Nanobody variants against ribosomal protein eL18

Our target is the large ribosomal subunit protein eL18, from unclassified Candidatus Altiarchaeales: MPRTHEYEDPTRLRLIEELKEAARKNNAKIWRAIAKELSRSRKNRCSVNIWKINRYTSKGDVVVVPGKLLGDGTLDHKVEIAAFRFTESAKKKIEAAGGCVRTIPELVKKNPKGSNVIIMG

Our starting binder is a nanobody of 121 residues: EVQLVESGGGVVQPGGSLRLSCAASGFWFVLFNMSWVRQAPGKGPEWVSAIIARNGRTYYADSVKGRFTISRDNSKNTLYLQMNSLRPEDTALYYCAKDKIQPEYAEEAISSQGTLVTVSS

Backbone model:
Amino acid sequence: MPRTHEYEDPTRLRLIEELKEAARKNNAKIWRAIAKELSRSRKNRCSVNIWKINRYTSKGDVVVVPGKLLGDGTLDHKVEIAAFRFTESAKKKIEAAGGCVRTIPELVKKNPKGSNVIIMG
Amino acid sequence: EVQLVESGGGVVQPGGSLRLSCAASGFWFVLFNMSWVRQAPGKGPEWVSAIIARNGRTYYADSVKGRFTISRDNSKNTLYLQMNSLRPEDTALYYCAKDKIQPEYAEEAISSQGTLVTVSS
């Protein structure tokens, strides 16, 4: 496991292991898929802007971003979003639209099987 | 590792129909949003349609709404575009894409050879 010897962010490594365990415990492939996306090399990691959330979700949708959520664009409906990281502007736009910001572990606890969760990457 | 292979293009008369297929591999297809993009000769890429994983919602460009239907078969890891009432303006190279659902990123959405659709008498 040569990548495990790189000086990765301990928070990222811990989350990857939590997601693998959650996938196994809950028989939920979505958490393993998210762990895989978080494990990609730095240049291949996902980064998503608010405008993509706005265009491709509807009021009340639940979204996971296996990476960084950036604040470019506008959001005109409430969504529940979990991400590895948020910029401050992304958090503000989600909350201003009536939505909810969560960590990925918080989403796993709320919805262990990941039912109806949309991966946005 | 991600591979997308389009097929089903051809020459068809105005008013005709074609069904495009996109065989996907290298990722958990069932979990990811998918899209179709096209590029007509001498023009920039145009987003055509998207389908959201998990809730199955579909989105269409105004130019194709009512004539084209996006669908997916998760058991075959295959994305489809049923094109009816074809017009000469639909002549283009058609590409499928994982997660890249905005045409402003044409080079990023175009990761394959595409499949050519020619609508002419």
């Amino acid at each position: 496991m040569p990548r495990t010897h790189e000086y990765e962010d301990p928070t990222r490594l811990r989350l990857i292991e939590e997601l693998k365990e959650a996938a196994r415990k809950n028989n939920a492939k979505i958490w393993r898929a998210i762990a895989k996306e978080l494990s990609r090399s730095r240049k291949n990691r996902c980064s998503v802007n608010i405008w993509k959330i706005n265009r491709y979700t509807s009021k009340g949708d639940v979204v996971v971003v296996p990476g960084k959520l950036l604040g470019d664009g506008t959001l005109d409906h409430k969504v529940e979003i979990a991400a590895f990281r948020f910029t401050e502007s992304a958090k503000k736009k989600i909350e201003a639209a009536g939505g909810c910001v969560r960590t990925i572990p918080e989403l796993v606890k709320k919805n262990p099987k990941g039912s109806n969760v949309i991966i946005m990457g | 590792e991600v591979q997308l292979v389009e097929s089903g293009g051809g020459v068809v008369q105005p008013g005709g129909s074609l069904r495009l297929s996109c065989a996907a591999s290298g990722f958990w297809f069932v979990l990811f949003n998918m899209s179709w993009v096209r590029q007509a000769p001498g023009k920039g890429p145009e987003w055509v349609s998207a389908i959201i994983a998990r809730n199955g919602r579909t989105y269409y460009a105004d130019s194709v709404k009512g004539r084209f239907t996006i669908s997916r078969d998760n058991s075959k890891n295959t994305l489809y575009l049923q094109m009816n009432s074809l017009r000469p303006e639909d002549t283009a190279l058609y590409y499928c894409a994982k997660d890249k659902i905005q045409p402003e990123y044409a080079e990023e959405a175009i990761s394959s050879q595409g499949t050519l659709v020619t609508v002419s008498s």

The site spans two helical stretches of the target, K29 to E37 and W51 to Y56, along with loop residues that include N116 to G121. The nanobody's first binding loop, CDR1, meets the first helical stretch and target I119. CDR2 lies by target I118, and CDR3 faces the second helical stretch. Numbering is sequential along each chain and follows no antibody scheme. The structures here are all modelled, so every effect on binding is a prediction too.

If you make Y59Q in this binder, predicted binding to the target goes down sharply. Binder Y59, just past CDR2, rests against target Y56, and with glutamine there the nanobody has no reliable placement. A flexible amide is probably a poor replacement for a broad aromatic face, so we keep the tyrosine.

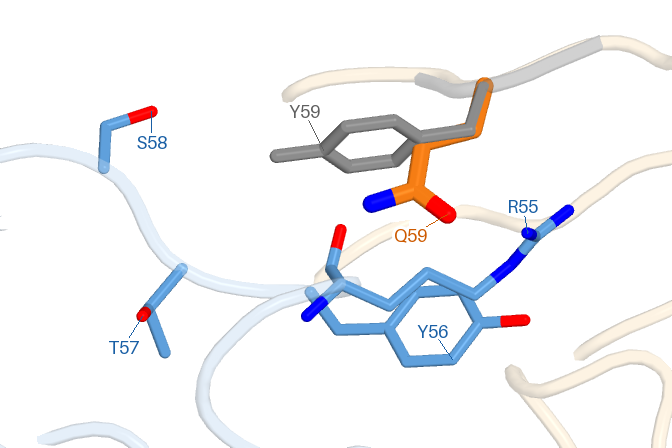
Y59Q is laid onto the earlier design's pose, with the old side chain gray, the new one orange, and target R55, Y56, T57 and S58 blue. Only one of the repeated predictions is pictured each time, with dashes for its possible hydrogen bonds; some don't hold up in repeat predictions, and the text doesn't count them.

The N33R variant is one to drop, as it is predicted to bind far worse. In CDR1, N33 forms a hydrogen bond to the backbone of target I119. With arginine, no convincing complex emerges. A backbone partner has little freedom to move, which may favor a short side chain.

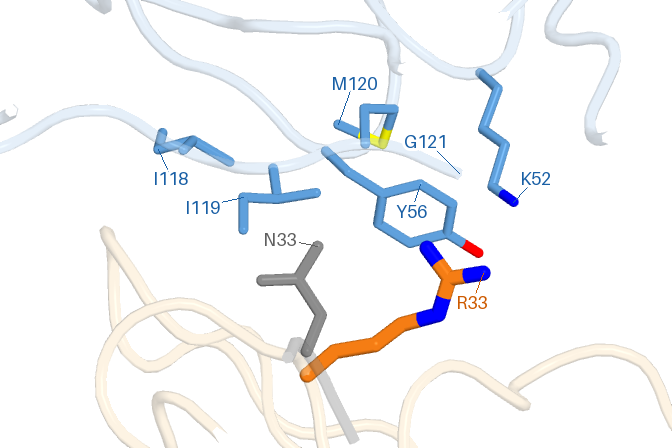
N33R is shown with target K52, Y56 and I118 to G121.

If the binder is given I52M, it is expected to bind the target about as well as before. This CDR2 isoleucine touches target I118, whereas methionine touches target Y56. One hydrophobic contact seems to be traded for another, and we stay with the starting design.

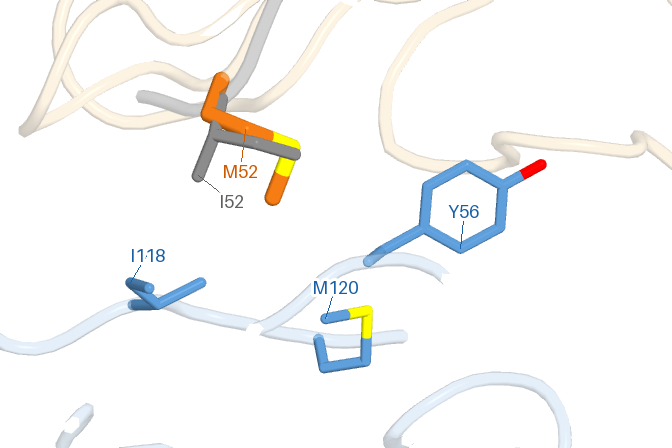
I52M is shown with target Y56, I118 and M120.

Make R57L+I101F, and computed binding falls steeply. Binder R57 ordinarily hydrogen-bonds to target S58, while I101 in CDR3 lies against target K52 and Y56 and bonds to Y56 through its own backbone. The variant cannot be placed with confidence. Either the lost polar group or the added ring could be responsible.

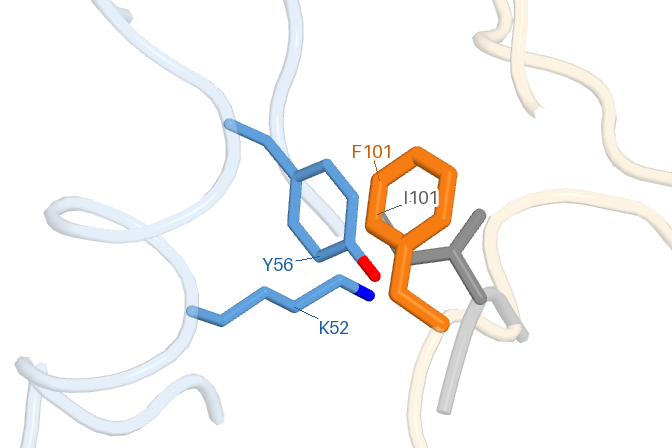
I101F is laid onto the earlier design's pose beside target K52 and Y56.

The R57T+I101T variant is also a drop, with far weaker binding expected. Threonine has less reach than the arginine that meets target S58, and less hydrophobic surface than the isoleucine by target K52 and Y56. Again the modelled complex is uncertain, and we cannot separate the two effects.

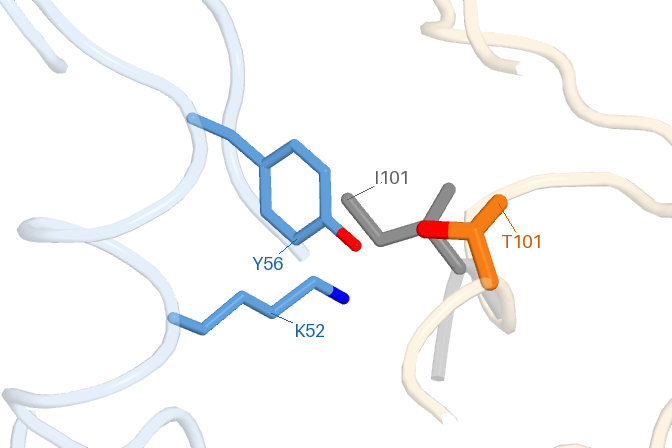
I101T is laid onto the earlier design's pose beside target K52 and Y56.

Given N33W+Q102V, the binder is predicted to bind far worse. Binder Q102 sits against target W51 and R55 and hydrogen-bonds to Y56, a bond that valine's side chain cannot make. Meanwhile a bulky ring replaces the asparagine that reaches the backbone of target I119. No dependable arrangement appears to tell us which matters more.

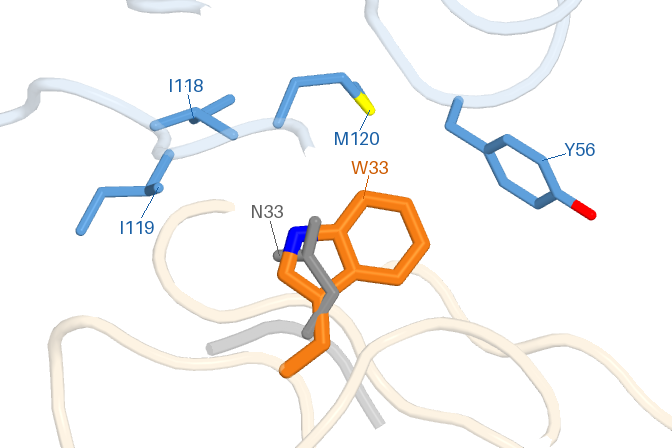
N33W is shown with target Y56, I118, I119 and M120.

If you make W28F+K98H, predicted binding goes down a long way. W28 in CDR1 covers target R32 and A33, and K98, at the base of CDR3, sits near the like charge of target R40. Histidine might ease that repulsion, while phenylalanine offers less surface, but together they leave the binding geometry unresolved. The start remains the best design so far.

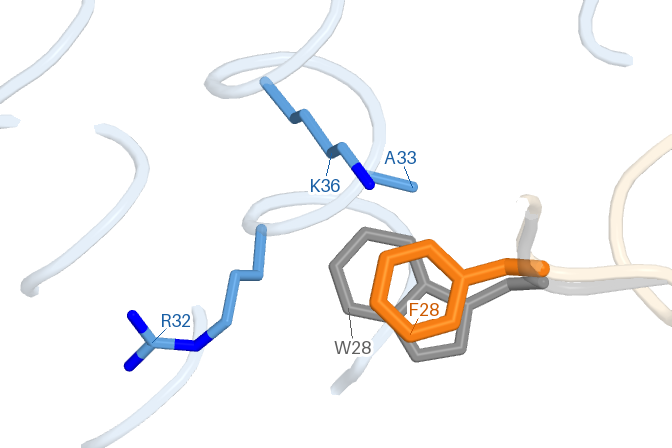
W28F is laid onto the earlier design's pose beside target R32, A33 and K36.

The Q102A variant is a keeper, predicted to bind the target better. Alanine gives up the glutamine's hydrogen bond to target Y56 and its contact with R55, and nestles against W51 and Y56. Farther along CDR3, binder E104 gains a salt bridge with target R55, and binder Y105 comes to rest on target K52. The small side chain plausibly lets the loop settle against the helix, which would be worth more than the lost bond. We carry Q102A forward.

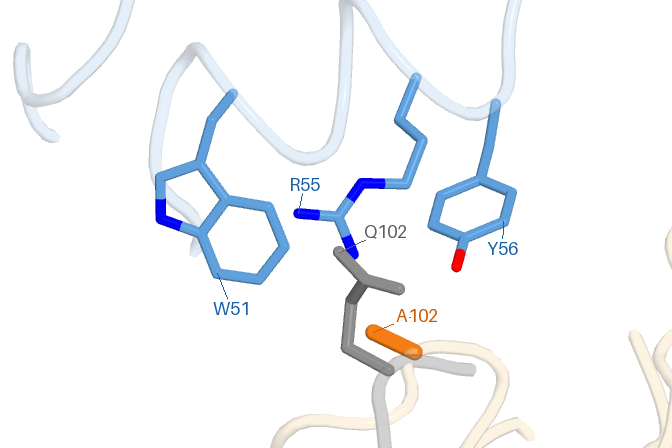
Q102A is shown with target W51, R55 and Y56.

If this binder is now given Y105D, it is predicted to bind better still. Where the tyrosine leans on target K52, aspartate forms a salt bridge with it. A complementary charge apparently suits that lysine better than a ring does. The best design so far becomes Q102A+Y105D.

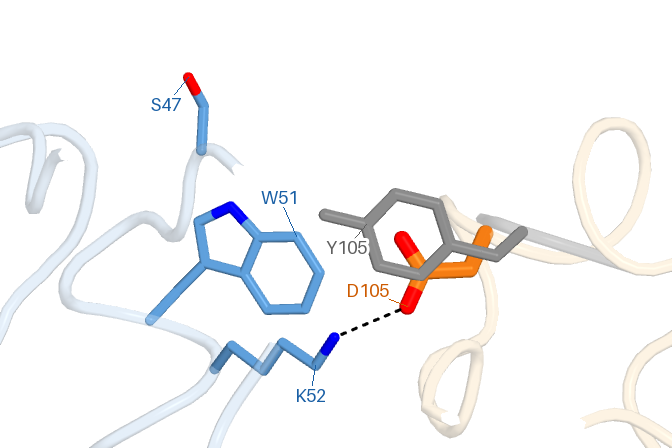
Y105D is shown with target S47, W51 and K52.

Make I52W in that design, and computed binding drops heavily. Binder I52 now touches both Y56 and I118 on the target, and tryptophan leaves the nanobody without a well-defined fit. Since methionine is tolerated in the starting design, this space may accept an aliphatic chain but not a large, rigid ring.

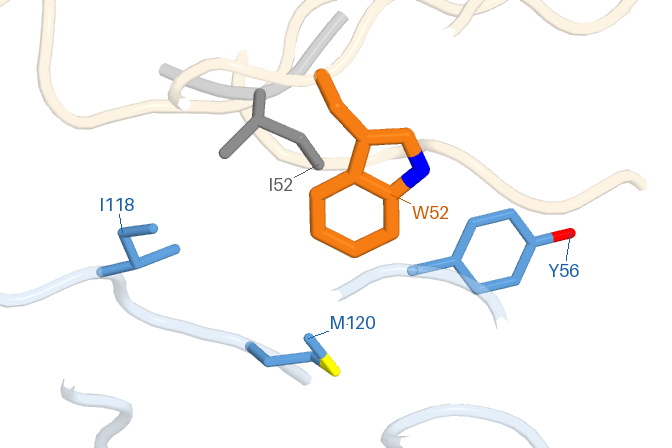
I52W is shown with target Y56, I118 and M120.

The D105W variant is one to discard, with far worse binding predicted. The salt bridge to target K52 disappears, and tryptophan finds no lasting partner. Elsewhere, binder W28 loses contact with target K29, and binder A102 with target Y56. Binder D99 does escape the like charge of target E37, but that seems little compensation for so wide a disturbance.

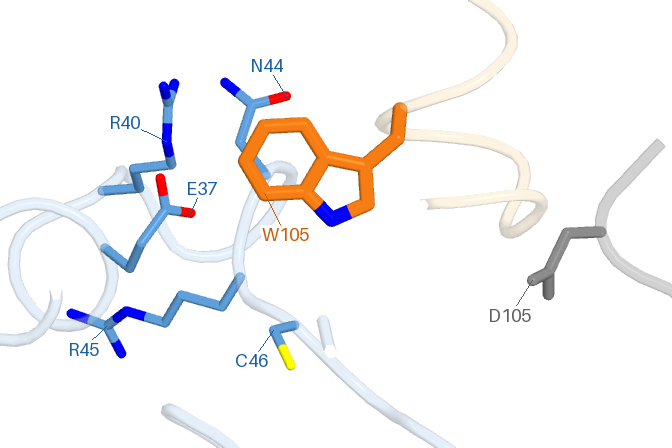
D105W is shown with the old binder laid onto the new pose, beside target E37, R40, N44, R45 and C46.

With I101V+E104Y, the binder is expected to bind much more weakly. Valine keeps the backbone hydrogen bond and the packing at target Y56 but no longer reaches K52. Tyrosine lies on target W51, as the glutamate does. Binder G26 also loses a backbone hydrogen bond to target K36, and binder A102 parts from target Y56. The shorter side chain could matter, as could the loss of an acid beside a basic helix.

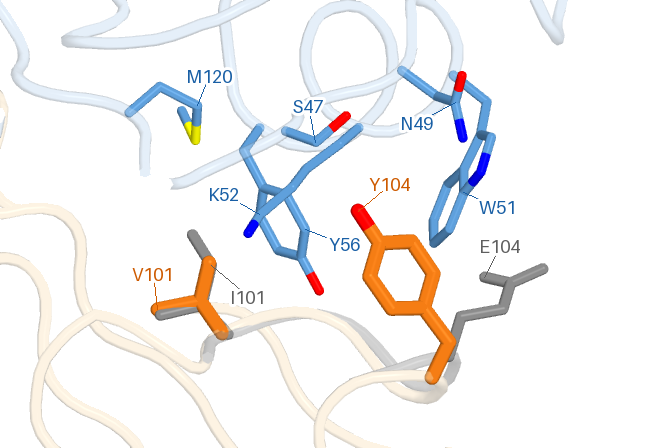
I101V+E104Y is shown with target S47, N49, W51, K52, Y56 and M120.

If you make R54A+E108R, predicted binding stays roughly put. R54 in CDR2 hydrogen-bonds to the backbone of target G114 and V117 and lies along V117 and I118, whereas alanine simply touches N116 and I118. Binder position 108 has no consistent contact with either charge. The arginine's bonds look dispensable in this pairing, but with no gain we keep neither substitution.

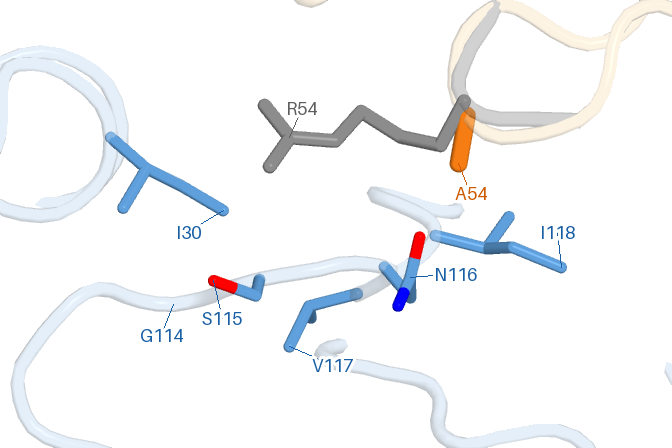
R54A is shown with target I30 and G114 to I118.

The V30D+R54A variant is a keeper, with better binding expected. V30 in CDR1 has no regular partner, but aspartate there forms a salt bridge with target K29. Binder A54 retains contact with target I118 without the arginine's hydrogen bonds, and binder R57 loses a salt bridge to target D61. The new charge pair is a tempting explanation, although V30D is never tested alone. Both substitutions join Q102A+Y105D in the best design so far.

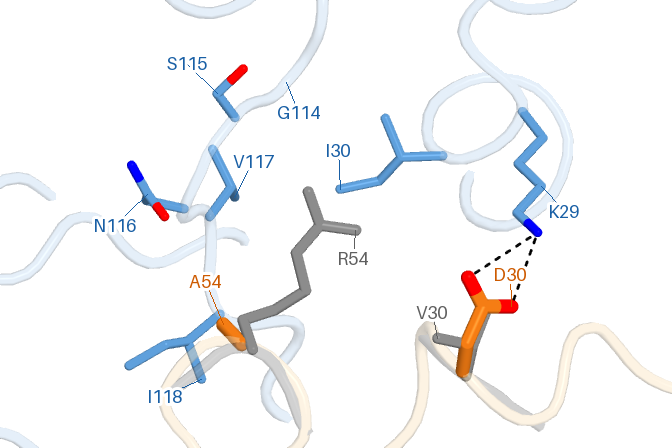
V30D+R54A is shown with target K29, I30 and G114 to I118.

If the binder is given F32P+N55Y, it is predicted to bind worse. F32 in CDR1 spans target A33, E37 and I119, and proline holds on to none of them. In CDR2, N55 only grazes target D61 and I118, while tyrosine lies against N116 and I118 and hydrogen-bonds to the N116 backbone. Binder R57 also regains its bridge to target D61. Losing the phenylalanine may outweigh these gains, though the paired change cannot prove it.

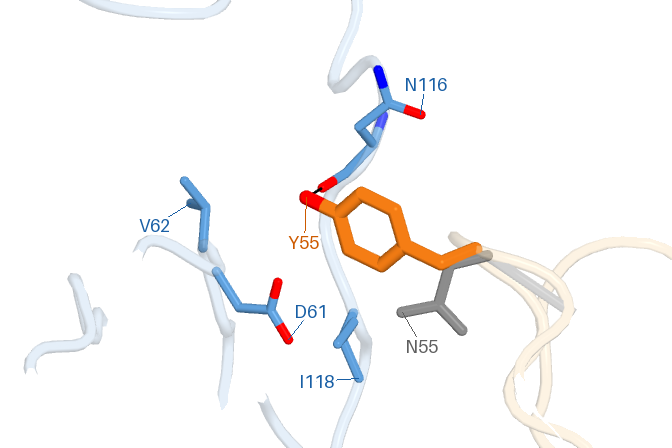
N55Y is shown with target D61, V62, N116 and I118.

Make L31E, and modelled binding goes down markedly. This CDR1 leucine sits against target K29 and I30. Glutamate touches both, and A33 as well, so the contacts alone do not explain the loss. One possibility is the cost of stripping water from a charged group in a spot suited to a hydrophobic one.

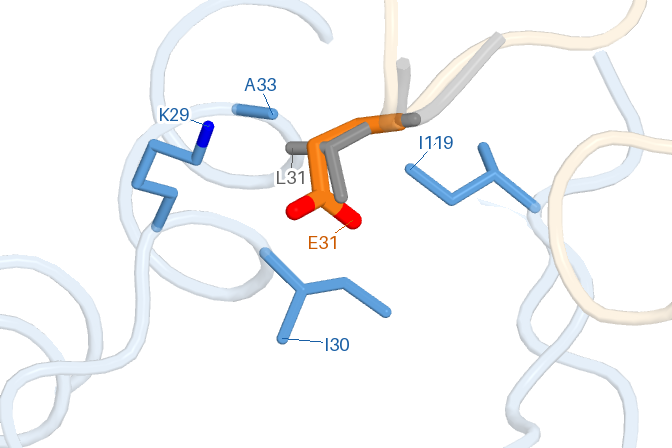
L31E is shown with target K29, I30, A33 and I119.

The D99P variant is a drop, predicted to bind far worse. In CDR3, proline removes the like-charge pairing with target E37 and makes a backbone hydrogen bond to target K52. Binder K100 also bonds to K52 but comes near the positive charge of target R40, and binder R57 bridges to target D61. Meanwhile binder G26 and A102 lose their respective contacts with target K36 and Y56. Proline may reshape the loop at the expense of the wider fit.

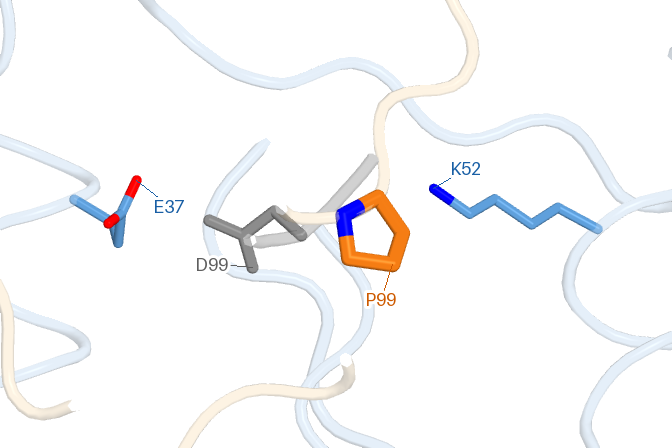
D99P is shown with target E37 and K52.

The best design overall is therefore V30D+R54A+Q102A+Y105D. It has a confidently modelled interface and is predicted to bind far better than the start.

Here is its sequence: EVQLVESGGGVVQPGGSLRLSCAASGFWFDLFNMSWVRQAPGKGPEWVSAIIAANGRTYYADSVKGRFTISRDNSKNTLYLQMNSLRPEDTALYYCAKDKIAPEDAEEAISSQGTLVTVSS

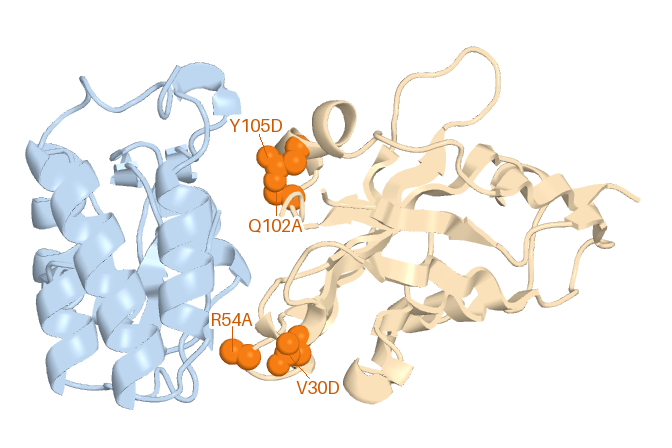
The whole final complex has the target in pale blue and the binder in pale orange, with the side chains of V30D+R54A+Q102A+Y105D as orange spheres.

So what does this target want? The predictions favor a hydrophobic core to the interface. Binder W28, L31 and F32 supply aromatic and aliphatic surface along the target helix from K29 to E37. Binder Y59, I101 and A102 gather around target Y56, with a ring preferred at 59 and a small side chain at 102. Binder I52 and A54 cover target I118, while the short, polar N33 bonds to the backbone of target I119.

Around that core, the predictions favor complementary charges. Binder D30 pairs with target K29, E104 with target R55, and D105 with target K52, the last being the best supported by single substitutions. In the final model, binder K98 also pairs with target E37.

The predictions disfavor large side chains at binder position 33, tryptophan at 52 or 105, glutamine at 59, and proline at 99, even though that proline removes a repulsion. Changes at 28, 32 and 101 fare badly too, though each is seen only alongside another substitution. And placement matters as much as charge: the favored design has an acid at 30, facing a target lysine, but keeps the hydrophobic leucine right next to it at 31.